# Shaping a minibinder against a Flavobacterium protein

The target is a regulator of ribonuclease activity B domain-containing protein from Flavobacterium.

Target sequence: MKKYLTILLGVLFGISSCQKKEVNNFEDRKQAEKEANKKVIKALIDGGDKLIVPREVFHWIYFKNENDKNNYLKEVIKKGFVLVSSNTIKDKFPYQLQIKRIDKVDENSVNEYAIYLWEKAIEYNGDYDGWETSIEKS

Starting binder: VASFFLLALTEAYYKSKADGGEFELGDDGSASVTKDGKTVDLSDPTLQRQIRKAVRKALFSKDASDETEQKAAAKVIAKALAEQ

Predicted starting complex, target first:
Amino acid sequence: MKKYLTILLGVLFGISSCQKKEVNNFEDRKQAEKEANKKVIKALIDGGDKLIVPREVFHWIYFKNENDKNNYLKEVIKKGFVLVSSNTIKDKFPYQLQIKRIDKVDENSVNEYAIYLWEKAIEYNGDYDGWETSIEKS
Amino acid sequence: VASFFLLALTEAYYKSKADGGEFELGDDGSASVTKDGKTVDLSDPTLQRQIRKAVRKALFSKDASDETEQKAAAKVIAKALAEQ
Repeated sequence: MKKYLTILLGVLFGISSCQKKEVNNFEDRKQAEKEANKKVIKALIDGGDKLIVPREVFHWIYFKNENDKNNYLKEVIKKGFVLVSSNTIKDKFPYQLQIKRIDKVDENSVNEYAIYLWEKAIEYNGDYDGWETSIEKS
Repeated sequence: VASFFLLALTEAYYKSKADGGEFELGDDGSASVTKDGKTVDLSDPTLQRQIRKAVRKALFSKDASDETEQKAAAKVIAKALAEQ
């Protein structure tokens, strides 16, 4: 009785369950990106960085086709990102894009722009590959 | 350079050293691993992509740990060394 009702409610709320399941899966991936950001920030701190100085922060994004890369670039330029390089590599996502912007690297700042770039990469069928920056001891 | 890439390199360094590899990081940010007379350039953008991708995949797994991330990076480097 109770288990059949649970199964039936699951079917009746299928759209909601799919949306909840997709949102949870998407939110789990977003949380994993935030945890990765914490690890990079910890590496900066362990290197003596005080997280005070804005510096150039570099990002790597990879695409399956050049058109998606170009459209991604056009959009993120509007947010102040600058093209550094664009290469073709031997990979399932052969179109490599490197961009930069001067940013703070505290956790809240990083989670704003890195998560934005990650979400936009998904939107353009790309693969966001993380960020890197200099260690700034001042 | 401090980064997700440098984190992956640090993890690969410890694993490769345990496996008998020699990691070298230059003052200019260049990096290489040498084992059994074979050398891979960690500045190679294809290798860097492979390392980042493997480490990120391990980070996002249910079994994520510093050790699984280190193993993922070291596996990519070991494969690249074998292909020299």

All structures and changes in binding described here are computational predictions, not experimental observations.

## The binder's second helix

What does F60K do at the end of the binder's helix 2? It scores above the start and becomes the working design. Phenylalanine lay against the target's A32. Lysine keeps that contact and adds a salt bridge to the target's E33, so a positive charge probably suits this spot. The binder also settles differently, with the backbone of its F4 and F5 hydrogen-bonding to the target's E132.

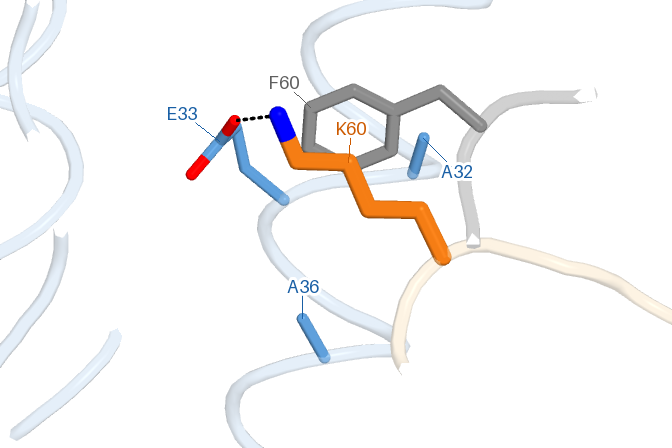
F60K beside the target's A32, E33 and A36, with the old side chain gray, the new one orange and target residues blue. Here and below, any dashes link polar atoms that lie close in one sampled model; the text counts only contacts that most of the models share.

How does R52F, earlier in the same helix, compare? This variant scores below the working design. Arginine rested against the target's W60 and D129, whereas phenylalanine only grazes D129 and L12. The binder moves, and its L59 leaves the target's A36 and K39. A neutral ring seems a poor substitute for a positive side chain beside an aspartate.

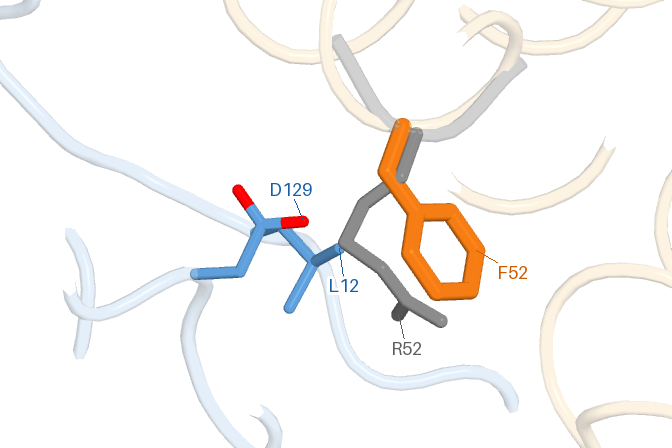
R52F with the target's L12 and D129, the old binder overlaid on the new pose.

## The outer helices and the central arginines

Does I77V, in helix 3, make a difference? The score hardly moves. Neither side chain keeps up any contact with the target, and the lost methyl group appears unimportant.

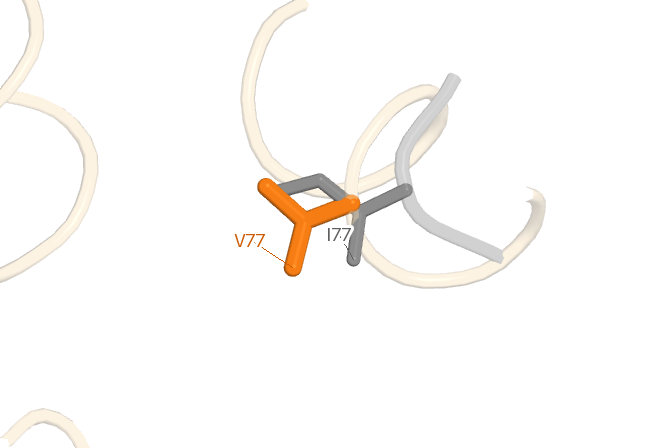
I77V, with no target residue near enough to draw.

What about F5R in helix 1? It scores about level with the working design and is not kept. Arginine gives up phenylalanine's contact with the target's A43 but still lies against E132. The hydrogen bond to E132 survives, as it comes from the binder's backbone.

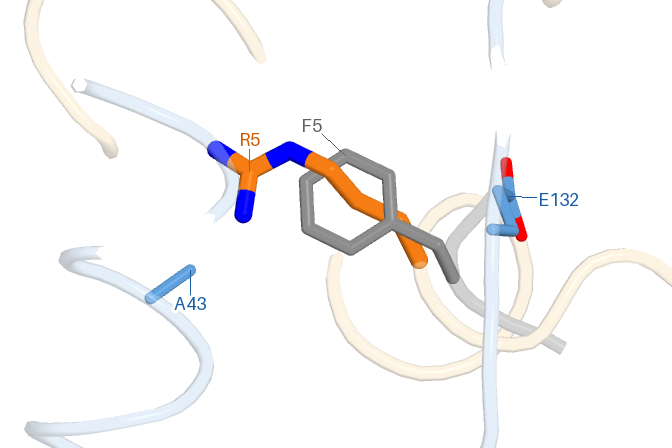
F5R near the target's A43 and E132.

What follows from L6V+R49P+R56F? The variant scores far below the working design, and the model cannot place it reliably. The binder's L6 only brushed the target, but R49 formed salt bridges with the target's D91, D127 and D129, and R56 with E33 and D129. Both charges are gone, and proline can disrupt a helix. Either is a plausible cause, though the replacements cannot be separated.

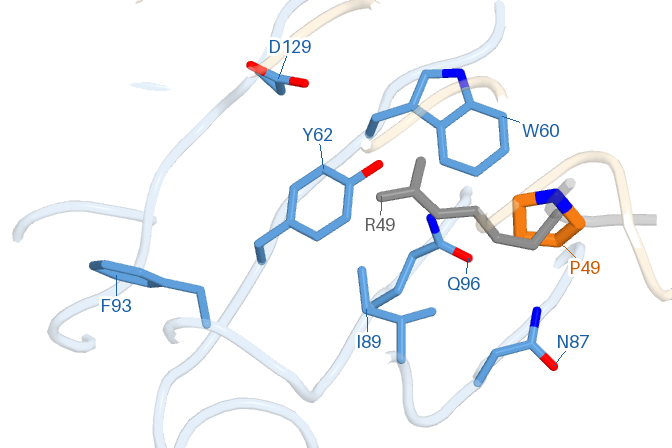
R49P among the target's W60, Y62, N87, I89, F93, Q96 and D129.

How does E69Y fare in helix 3? It neither gains nor loses appreciably. Tyrosine rests against the target's K39, which glutamate only skimmed, but the added contact brings no predicted benefit.

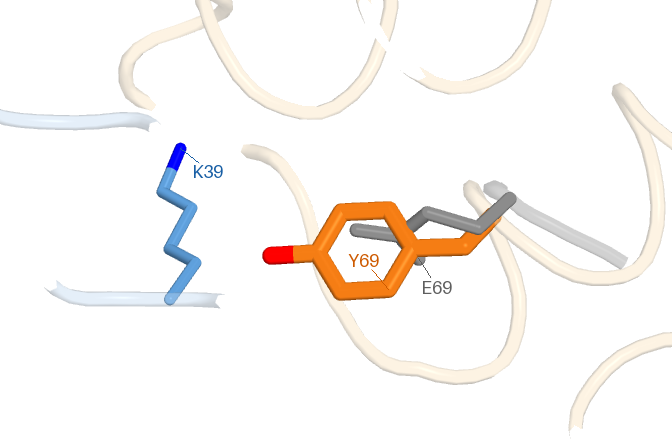
E69Y beside the target's K39.

Where does V1T+R49D+R52K lead? The score falls far below that of the working design, with no dependable binding arrangement. The binder's V1 was marginal to the interface, and lysine preserves the charge at 52. Aspartate at 49, however, brings a negative charge to a site lined by three target aspartates. Repulsion is a likely contributor, although it is not tested alone.

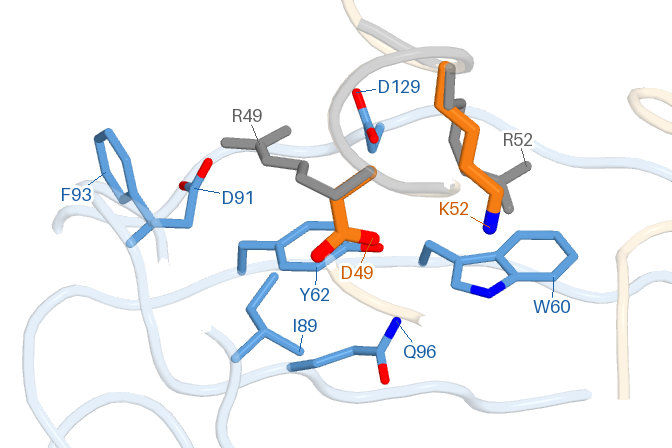
R49D and R52K, overlaid on the earlier design's pose, with the target's W60, Y62, I89, D91, F93, Q96 and D129.

Does A2T, in the opening loop, change anything? The score stays much the same. Threonine, like alanine, just brushes the target's E132. The binder repositions and its V1 meets the target's Q98, to no evident advantage.

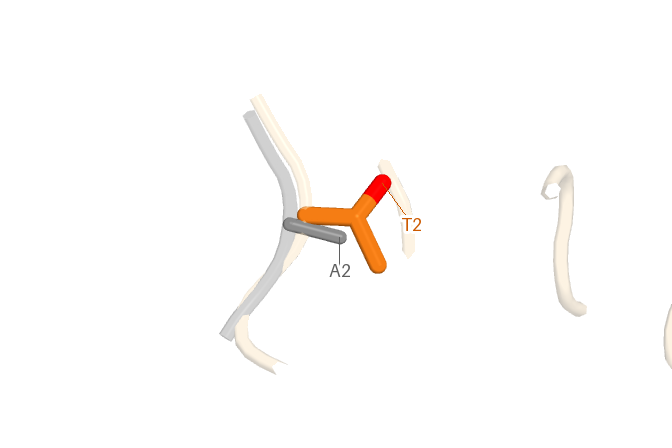
A2T, with no target residue within drawing range.

And F5A+L25V+K35R? This variant also scores about even with the working design. Binder positions 25 and 35 lie in strands without lasting target contacts, before or after. Alanine at 5 loses its hold on the target's A43 and E132, and the binder's F4 loses its hydrogen bond to E132. The ring at 5 therefore looks dispensable, and even these backbone bonds can be spared here.

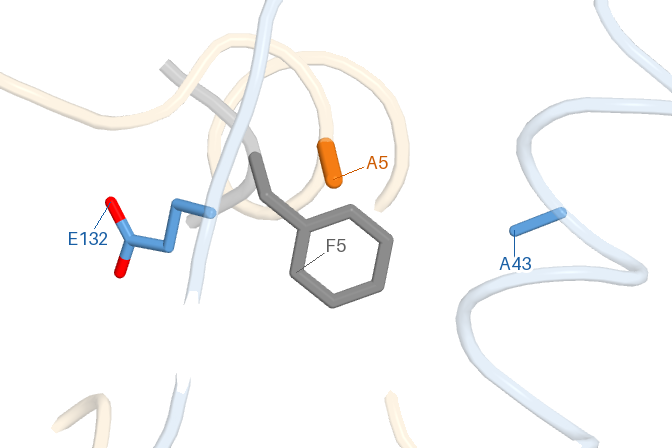
F5A with the target's A43 and E132.

## The target's sheet and its aspartates

What happens with F5Y+R49H+R56K? It scores below the working design. Histidine at 49 still lies against the target's Y62, I89 and D91, but a hydrogen bond to D91 stands in for arginine's salt bridges. Lysine at 56 keeps the bridge to the target's D129 and loses those interactions arginine made with E33 and the backbone of Y128. Tyrosine at 5 meets the target's L8 and L12 as the binder moves, and the binder's L59 comes away. Reduced charge pairing may explain the drop, but no single replacement can be blamed.

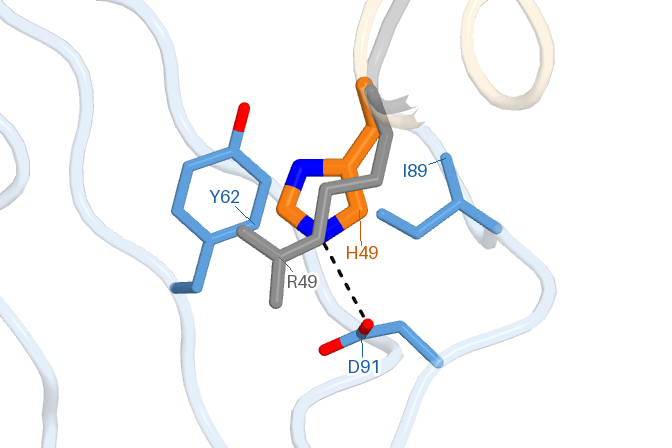
R49H with the target's Y62, I89 and D91, the old binder overlaid on the new pose.

How does R52L compare? Its score is far below the working design's. Leucine holds neither of arginine's contacts with the target's W60 and D129. The binder shifts, its R56 loses the hydrogen bond to the target's Y128, and its L59 leaves A36. Together with R52F, this suggests that position 52 needs reach and positive charge more than hydrophobic bulk.

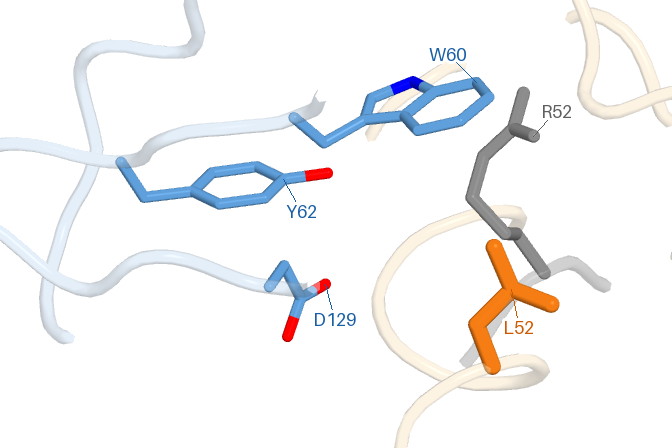
R52L near the target's W60, Y62 and D129.

What comes of F4Q+F5R+A78E? It scores above the working design and takes its place. Binder positions 4 and 5 keep their backbone hydrogen bonds to the target's E132, while 78, in helix 3, stays clear of the target. The binder's V1 gains a backbone hydrogen bond to the target's Q98, its S3 settles against W60, and its K60 trades A32 for A36. Its R56, though, loses the bond to the target's Y128. Polar side chains may suit this end of helix 1 better than two rings, but F5R alone changed little and the other two replacements are not isolated.

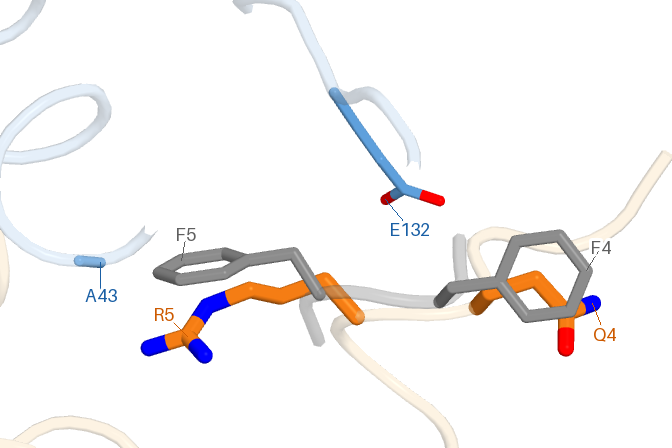
F4Q and F5R with the target's A43 and E132.

Does A58I, in helix 2, matter? It scores on a par with the new working design and is left behind. Isoleucine just reaches the target's K39, with which alanine had no lasting contact. The binder's R56 also regains its bond to the target's Y128, without a predicted gain.

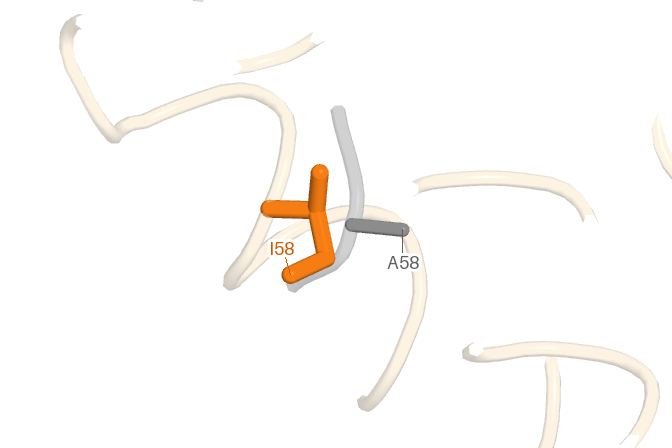
A58I, with no target residue close enough to show.

What is the effect of S3Y+R49W+R56N? The variant lands far below the working design, and its placement is uncertain. The binder's small S3 lay against the target's W60 and hydrogen-bonded to E132, where tyrosine may fit poorly. Neither tryptophan at 49 nor asparagine at 56 can form salt bridges, so lost charge is again a reasonable suspect.

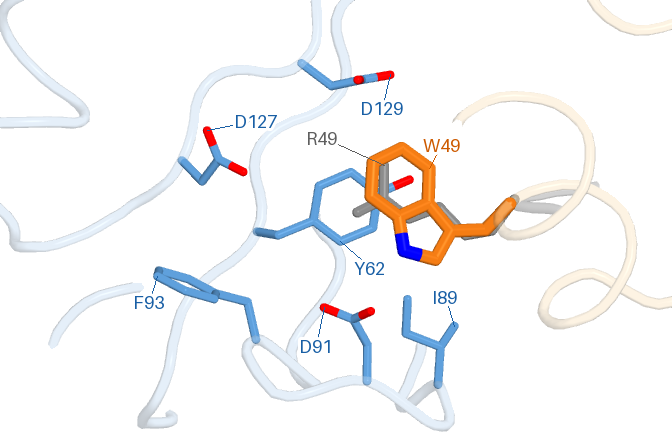
R49W among the target's Y62, I89, D91, F93, D127 and D129.

How about V1Q+R49G+S61W? It too scores far below the working design. Glycine has no side chain to pair with the target's aspartates and only skims Y62, I89, Q96 and D129. The binder moves, and backbone hydrogen bonds vanish from position 1 to the target's Q98 and from loop position 61 to K39. A new salt bridge from the binder's R52 to the target's D129 evidently does not make up for these combined losses.

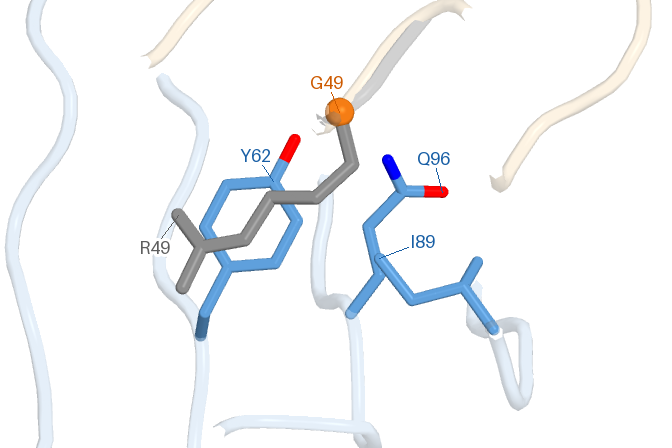
R49G with the target's Y62, I89 and Q96, the old binder overlaid on the new pose.

What does R49K+R52P+K60Q give? The score drops far below the working design's, and no trustworthy complex emerges. Lysine keeps the charge at 49, but proline removes the arginine that bridged to the target's E132 and may distort helix 2. Glutamine at 60 cannot keep the salt bridge to the target's E33. Whether lysine alone would serve at 49 remains open.

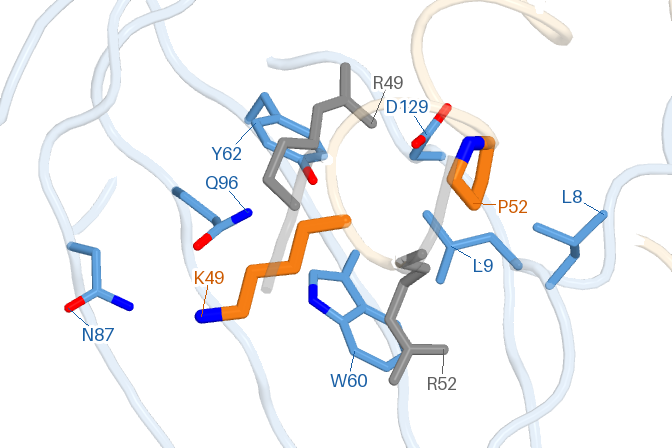
R49K and R52P with the target's L8, L9, W60, Y62, N87, Q96 and D129.

## The start of the binder's first helix

What does Q4L do? It scores below the working design. Leucine retains the backbone hydrogen bond to the target's E132, so the contacts do not explain the loss.

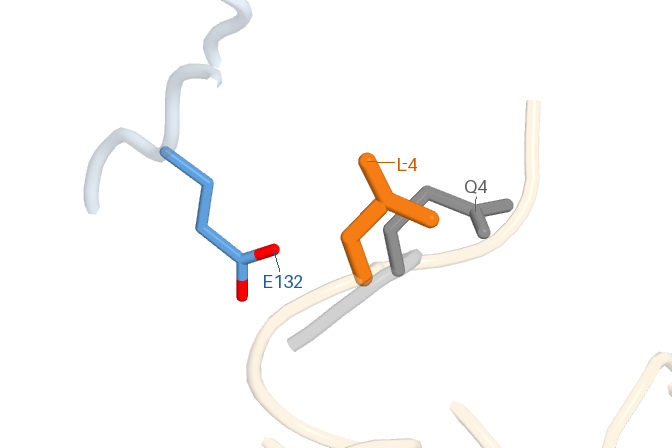
Q4L beside the target's E132.

And Q4D at the same position? This variant also falls below the working design. Aspartate loses the backbone hydrogen bond and only grazes the target's E132, perhaps because like charges repel. The binder's S3 also leaves the target's W60. Since leucine and aspartate both trail glutamine, a neutral polar side chain seems to suit this position.

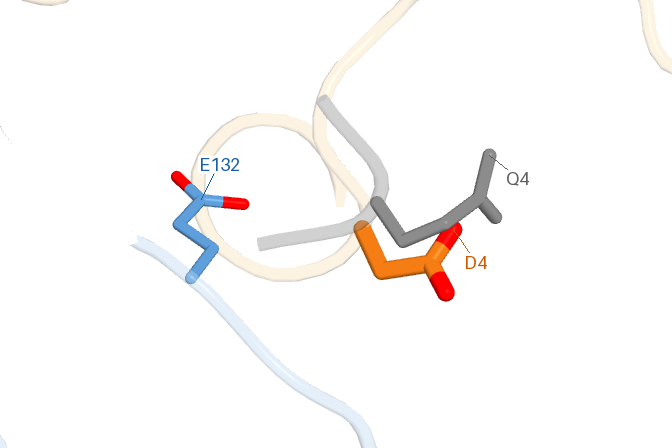
Q4D beside the target's E132.

## What this target wants

The best design carries F4Q+F5R+K60+A78E in place of the starting residues, with K60 coming from F60K. It scores far above the start, and its interface is predicted with confidence.

Final binder: VASQRLLALTEAYYKSKADGGEFELGDDGSASVTKDGKTVDLSDPTLQRQIRKAVRKALKSKDASDETEQKAAAKVIEKALAEQ

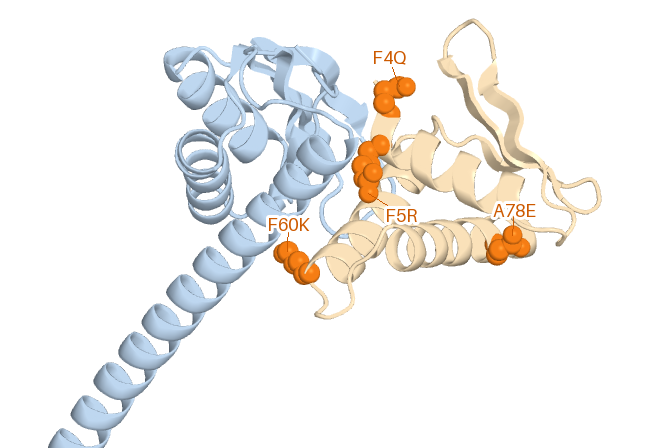
The whole final complex, with the target pale blue, the binder pale orange and side chains that differ from the start as orange spheres.

The predictions favor a row of long, positive side chains along the binder's helix 2. R49 lies against the target's Y62 and I89 and pairs with D91, D127 and D129. R52 rests on the target's W60 and D129 and pairs with E132. R56 bridges to the target's E33 and D129, and K60 to E33. Single replacements support the roles of 52 and 60. The case for 49 and 56 rests on combined variants, all of which score lower.

Around this core, the binder's L59 gives hydrophobic contact with the target's A36 and K39, and its opening residues hydrogen-bond to Q98 and E132. Glutamine is favored at binder position 4, while position 5 is tolerant. Small changes away from the interface and added contact with the target's K39 bring no predicted gain. The predictions argue against hydrophobic residues at 52, leucine or aspartate at 4, and combinations that strip positive charge from helix 2 or put proline into it.